Side-chain replacements in a minibinder against a Bacteroidales helix-turn-helix transcriptional regulator

The site on this helix-turn-helix transcriptional regulator from Bacteroidales posed a problem of mixed chemistry. Its largely helical surface placed aromatic and aliphatic side chains among charged and polar ones, so a binder had to cover greasy patches while accommodating groups that would otherwise bond with water. All structures and binding effects described here came from computation, and none was measured.

Target sequence: MIQNKLFRDCLAAIPAEQKAEFDLSFGIAERISEILKAKRLIQKDFARLLNKRDSEISKWLTGRHNFTTQTIARIETALGSKLISIAH

Starting binder, 77 residues: SRESRAIEAVAAILRALMPEDKASDVRRRLFEKAERDPVARVTAEYDGIKFTAVVDRQGEAVLRVEAGGQPVYFFVN

Modelled complex:
Amino acid sequence: MIQNKLFRDCLAAIPAEQKAEFDLSFGIAERISEILKAKRLIQKDFARLLNKRDSEISKWLTGRHNFTTQTIARIETALGSKLISIAH
Amino acid sequence: SRESRAIEAVAAILRALMPEDKASDVRRRLFEKAERDPVARVTAEYDGIKFTAVVDRQGEAVLRVEAGGQPVYFFVN
Repeated sequence: MIQNKLFRDCLAAIPAEQKAEFDLSFGIAERISEILKAKRLIQKDFARLLNKRDSEISKWLTGRHNFTTQTIARIETALGSKLISIAH
Repeated sequence: SRESRAIEAVAAILRALMPEDKASDVRRRLFEKAERDPVARVTAEYDGIKFTAVVDRQGEAVLRVEAGGQPVYFFVN
């Protein structure tokens, strides 16, 4: 089936490290989106809360942004919610 | 618009991966989200596969397809 072959071709073409990076950046964006929904905040509210331009928030939420630990901490503090935890 | 074309491109990919009615539902929801938010994000499930579509105002789009914990990414535009 075409779906199975397409998945295999895509997996083979992406280095494991790069895939892990996308998983992190998309996961953080997804988590932020979930928190905003739960708090009934629109993306513009989030931009205001972080004192950031709408375009910067858009980059964060598309799932391709490479977040610094500083930026993660700022978001967690501003939203009062965790984005990530350290695996043990 | 670039955003509209990106949504249509994502929908075209989805039509290859799920039934037409489900792909059309994702397309409709993307347009609805785009009216409210600068970044439209929609999730759907079909046949144990999770789909996450993300489209911004500039026409950048990503479709994440996850089956059994192994995501595949389609970058559009």

The starting binder met the target mainly through four strands. Each design made one replacement in the parent, the best design up to that point. Target residues are labelled as such, and all others belong to the binder.

Design 1. D56N came out far ahead of the starting binder in the prediction. On strand 2, the aspartate had only rested against target T62, whereas the asparagine formed a hydrogen bond with it. A neutral amide can donate hydrogen bonds and is easier to bury than a carboxylate, which probably suited this spot. D37 lost contact with target Q43, and E60 lost its salt bridge to target R64. This design became the parent.

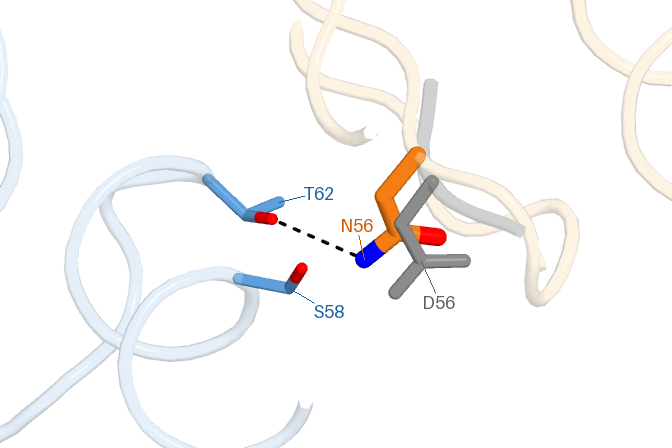
D56N beside target S58 and T62, with the old side chain gray, the new one orange and target residues blue. Throughout, dashed lines are the polar contacts of just the one model drawn; the description keeps to bonds found in a majority of the models.

Design 2. T52N finished about level with the parent. Both side chains lay against target F26 from strand 2, suggesting that either small polar residue could serve. Target E30 lost its contact with R41 and its salt bridge with binder R64, at no evident net cost. The parent was kept.

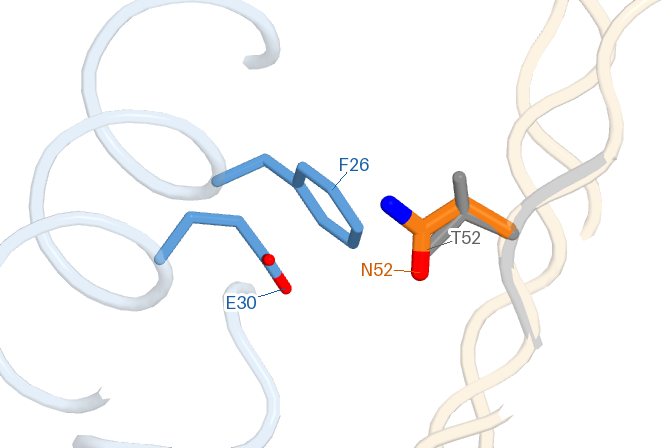
T52N near target F26 and E30, with the old binder laid onto the new pose.

Design 3. With V39S, predicted binding fell far behind. The serine preserved the backbone hydrogen bond from strand 1 to target Q43 but gave up the valine's packing against target S58 and L61. The missing nonpolar bulk was the likely cause, and a new hydrogen bond from Q58 to target S58 did not make up for it.

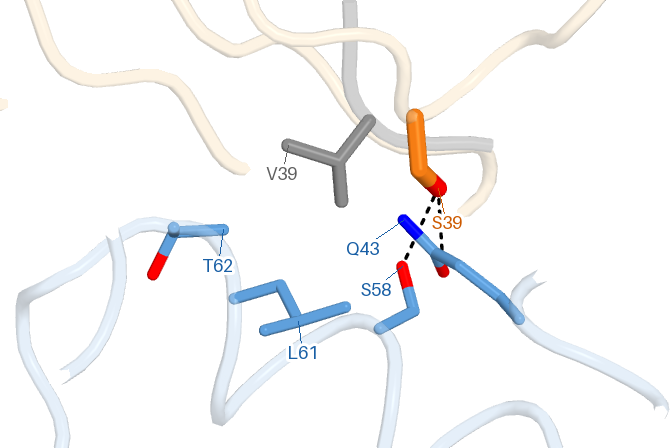
V39S among target Q43, S58, L61 and T62.

Design 4. R64V, on binder strand 3, came out behind the parent. Valine still touched target F26 but could not reproduce the arginine's salt bridge to target E30, and R41 also lost contact with that glutamate. Because design 2 had shed the same contacts without penalty, their loss was at most a partial explanation.

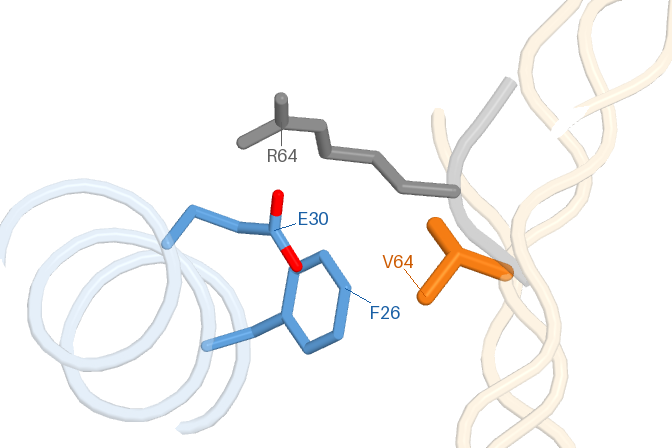
Binder R64V with target F26 and E30.

Design 5. V62I left the prediction essentially unchanged. The strand 3 isoleucine maintained the valine's contacts with target F26 and R64 and also reached target T62, while D37 returned to target Q43. There appeared to be room for one more carbon but little reward for it, and valine stayed.

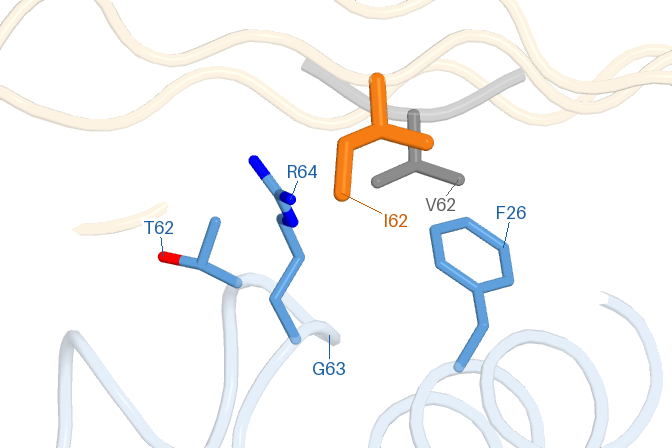
V62I alongside target F26, T62, G63 and R64.

Design 6. N56V put the design far behind its parent. No reliable bound arrangement emerged, so new contacts could not be assigned. A valine side chain cannot make the asparagine's hydrogen bond to target T62, and together with design 1 this pointed to a preference for the amide itself over mere absence of charge.

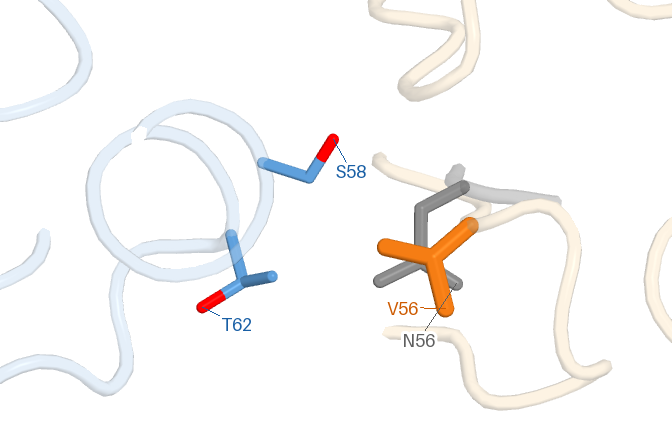
N56V with target S58 and T62.

Design 7. The F74Y design trailed the parent by a wide margin. The strand 4 phenylalanine had made no consistent target contact, and the variant could not be placed on the target with confidence. The contacts therefore did not explain the result, although the added hydroxyl may have disturbed a nonpolar environment.

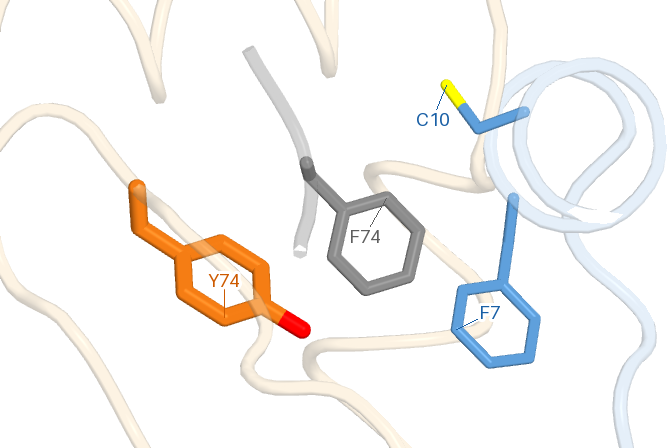
F74Y near target F7 and C10, with the variant laid onto the parent's pose.

Design 8. R64K in the binder came out behind in the prediction. Like arginine, lysine lay against target F26 and formed a salt bridge with target E30, so the contacts showed no reason for the drop. With valine also behind, the position seemed to favor arginine's broad, flat guanidinium group over positive charge alone.

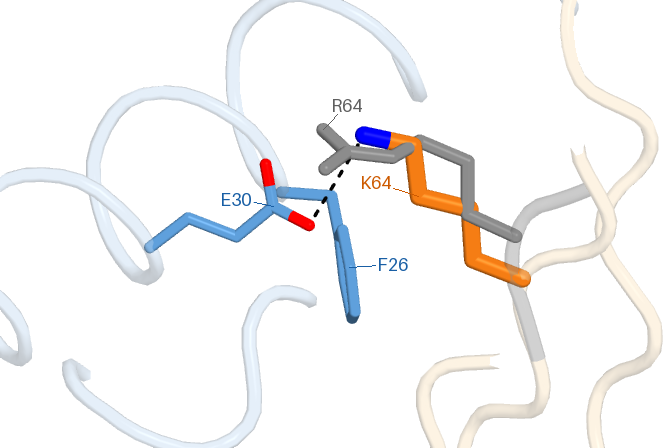
Binder R64K beside target F26 and E30.

Design 9. Y73N roughly tied with the parent. The strand 4 tyrosine had covered target F22, D23 and F26 and hydrogen-bonded to the aspartate. Asparagine still touched both rings and bonded instead to the backbone of target F22. Binder R64 switched its salt bridge from target E30 to target D23, while V72 reached target K19 and F74 reached target L11. These adjustments may have offset the loss of the ring, but the replacement was not carried forward.

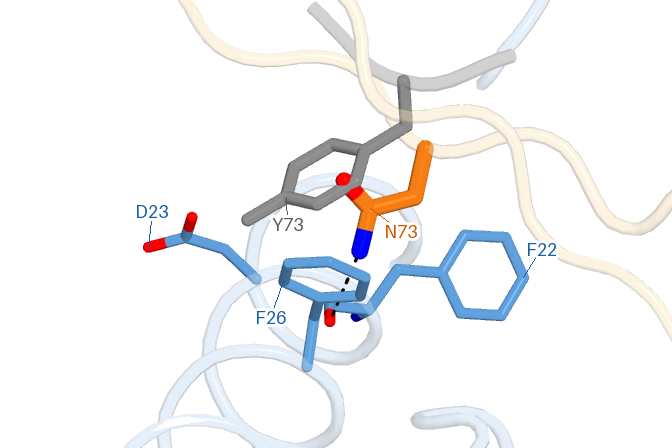
Y73N with target F22, D23 and F26.

Design 10. T52M fell behind the parent. Methionine retained the contact with target F26 and extended to target E30, which R41 no longer touched. Since asparagine had been tolerated here, the longer nonpolar chain may have crowded the charged groups around that glutamate.

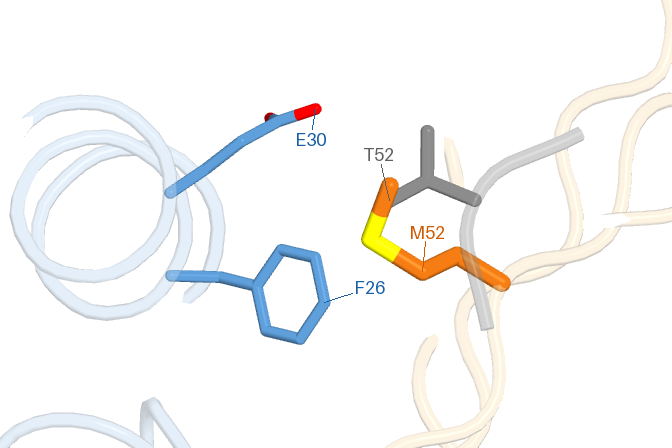
T52M next to target F26 and E30.

Design 11. I49M moved the design ahead in the prediction. The strand 2 isoleucine had lacked any persistent target contact, and methionine only grazed target I2. Elsewhere, Q70 gained packing against target L11 and V72 against target C10, so the flexible side chain may have helped indirectly by letting strand 4 settle closer. This design, carrying D56N and I49M, became the parent.

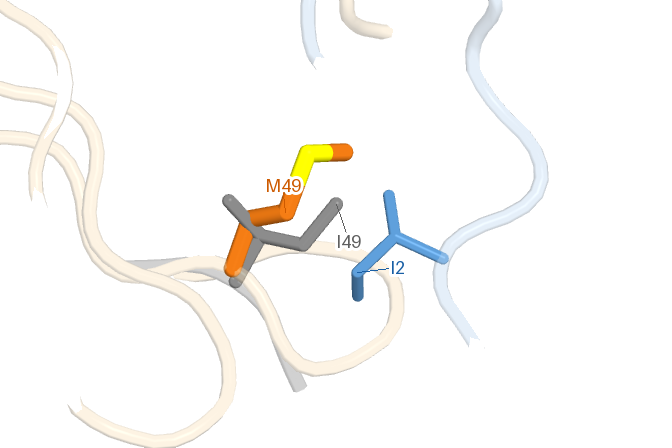
I49M near target I2, with the old binder laid onto the new pose.

Design 12. L17F came out ahead of that parent. From helix 1, leucine had reached only target L6, whereas phenylalanine spanned target N4, L6 and F7. The larger ring probably covered this mostly hydrophobic patch more fully. V62 also gained contact with target T62, although V39 lost its backbone hydrogen bond to target Q43 and R41 its packing against target E30. L17F was carried forward with the two earlier replacements.

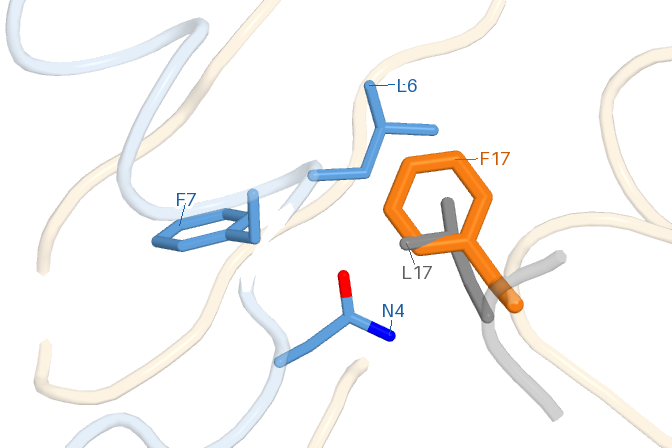
L17F with target N4, L6 and F7.

Design 13. After V65A, the prediction dropped far behind. The strand 3 valine had sat against target F7, and the alanine variant yielded no trustworthy complex. Removing two methyl groups may have left a gap by that ring or loosened the binder's own packing.

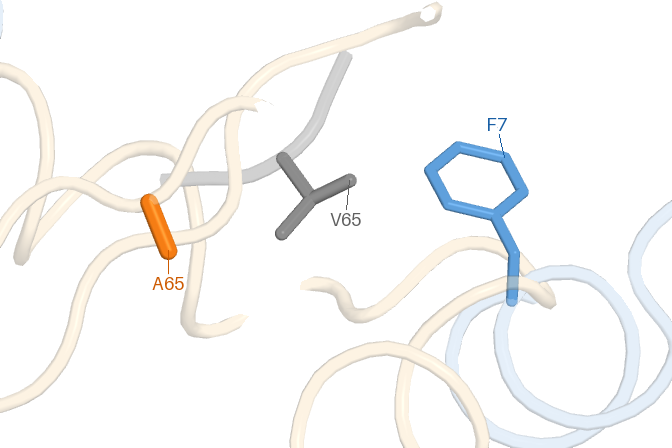
V65A near target F7, with the variant laid onto the parent's pose.

Design 14. E60Q made no appreciable difference to predicted binding. In the parent, this strand 3 glutamate formed a salt bridge with target K59, while glutamine merely brushed target K59 and T62. The ion pair apparently contributed little, as is common where water competes for charges. Glutamate was retained.

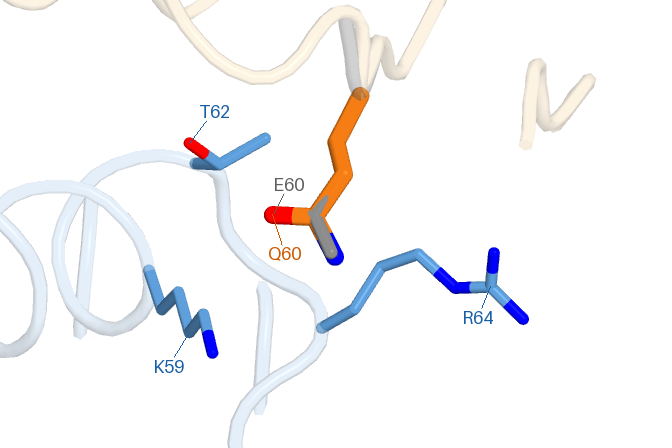
E60Q with target K59, T62 and R64.

Design 15. F75I ended about even with the parent. Isoleucine met target F22 and R64 from strand 4 just as phenylalanine had, suggesting that hydrophobic bulk sufficed without a ring. Other contacts were traded: for example, V39 recovered its backbone hydrogen bond to target Q43, while R41 lost its bond to the backbone of target L61. The parent remained as it was.

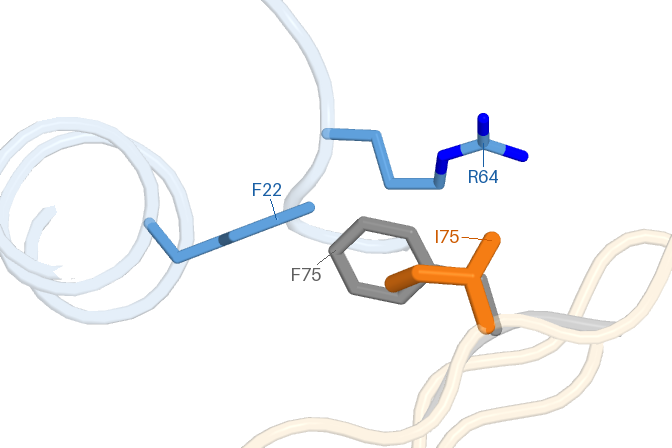
F75I beside target F22 and R64.

Design 16. V62Y landed far behind in the prediction. Valine had nestled against target F26, T62 and R64, but tyrosine kept only the first of these. T52 and V54 also came away from target F26, although F75 gained contact with it, and E60 lost its salt bridge to target K59. Given that isoleucine had fitted, the phenol ring was probably too large and displaced its neighbors.

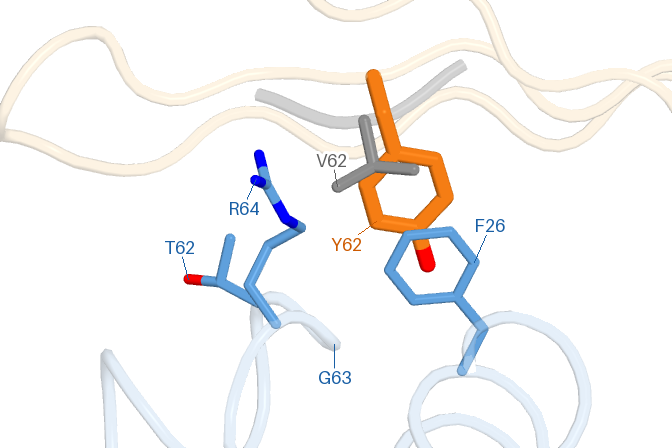
V62Y among target F26, T62, G63 and R64.

Design 17. R64P in the binder came out far behind the parent. Arginine had engaged target F26 and E30, whereas no dependable binding mode was found with proline. Proline lacks a backbone NH and restricts the chain's geometry, so distortion of strand 3 could explain why it cost more than valine or lysine.

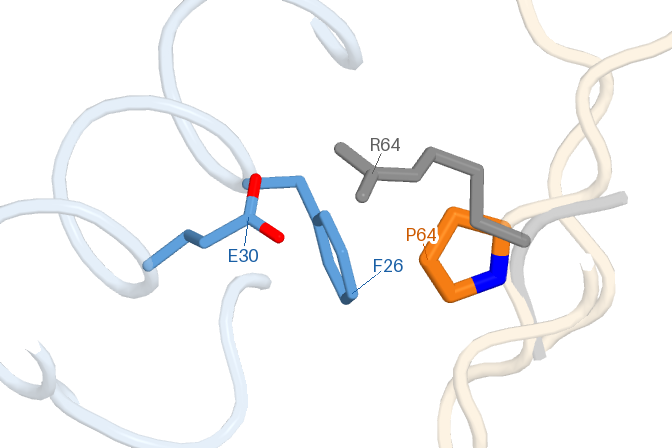
Binder R64P near target F26 and E30, with the variant laid onto the parent's pose.

The best design overall was design 12, which combined D56N, I49M and L17F. It came out far ahead of the starting binder in the prediction, with a confidently modelled interface.

Final sequence: SRESRAIEAVAAILRAFMPEDKASDVRRRLFEKAERDPVARVTAEYDGMKFTAVVNRQGEAVLRVEAGGQPVYFFVN

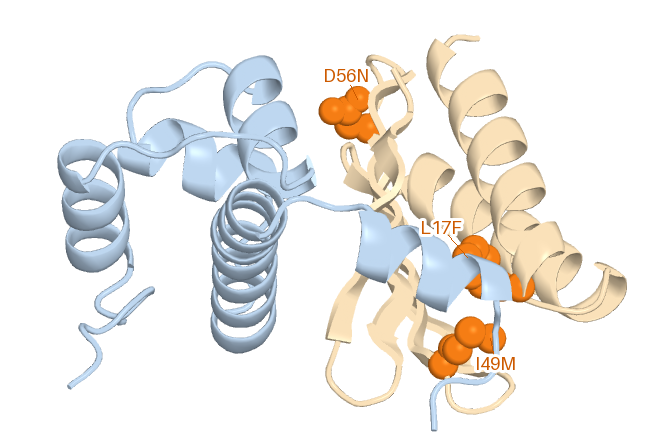
The whole final complex, with the target pale blue, the binder pale orange and the side chains changed by L17F, I49M and D56N shown as orange spheres.

Taken together, the predictions favored broad nonpolar coverage of this target with a few specific polar groups. The clearest polar preference was a neutral amide at binder position 56, hydrogen-bonded to target T62. Arginine was preferred at position 64, beside target F26 and E30. The favored nonpolar residues were valine at 39 against target S58 and L61, valine at 65 against target F7, and phenylalanine at 17 over target N4, L6 and F7. Position 62 suited a compact branched residue against target F26, T62 and R64, and methionine at 49 helped, perhaps indirectly. There was more latitude at 52 and 73, which accepted asparagine, at 60, which accepted glutamine, and at 75, which accepted isoleucine.

The predictions argued against shrinking the side chains at 39 or 65, placing aspartate or valine at 56, lengthening 52 to methionine, and introducing tyrosine at 62 or 74. They also disfavored every tested replacement of binder R64, most strongly a proline within the strand.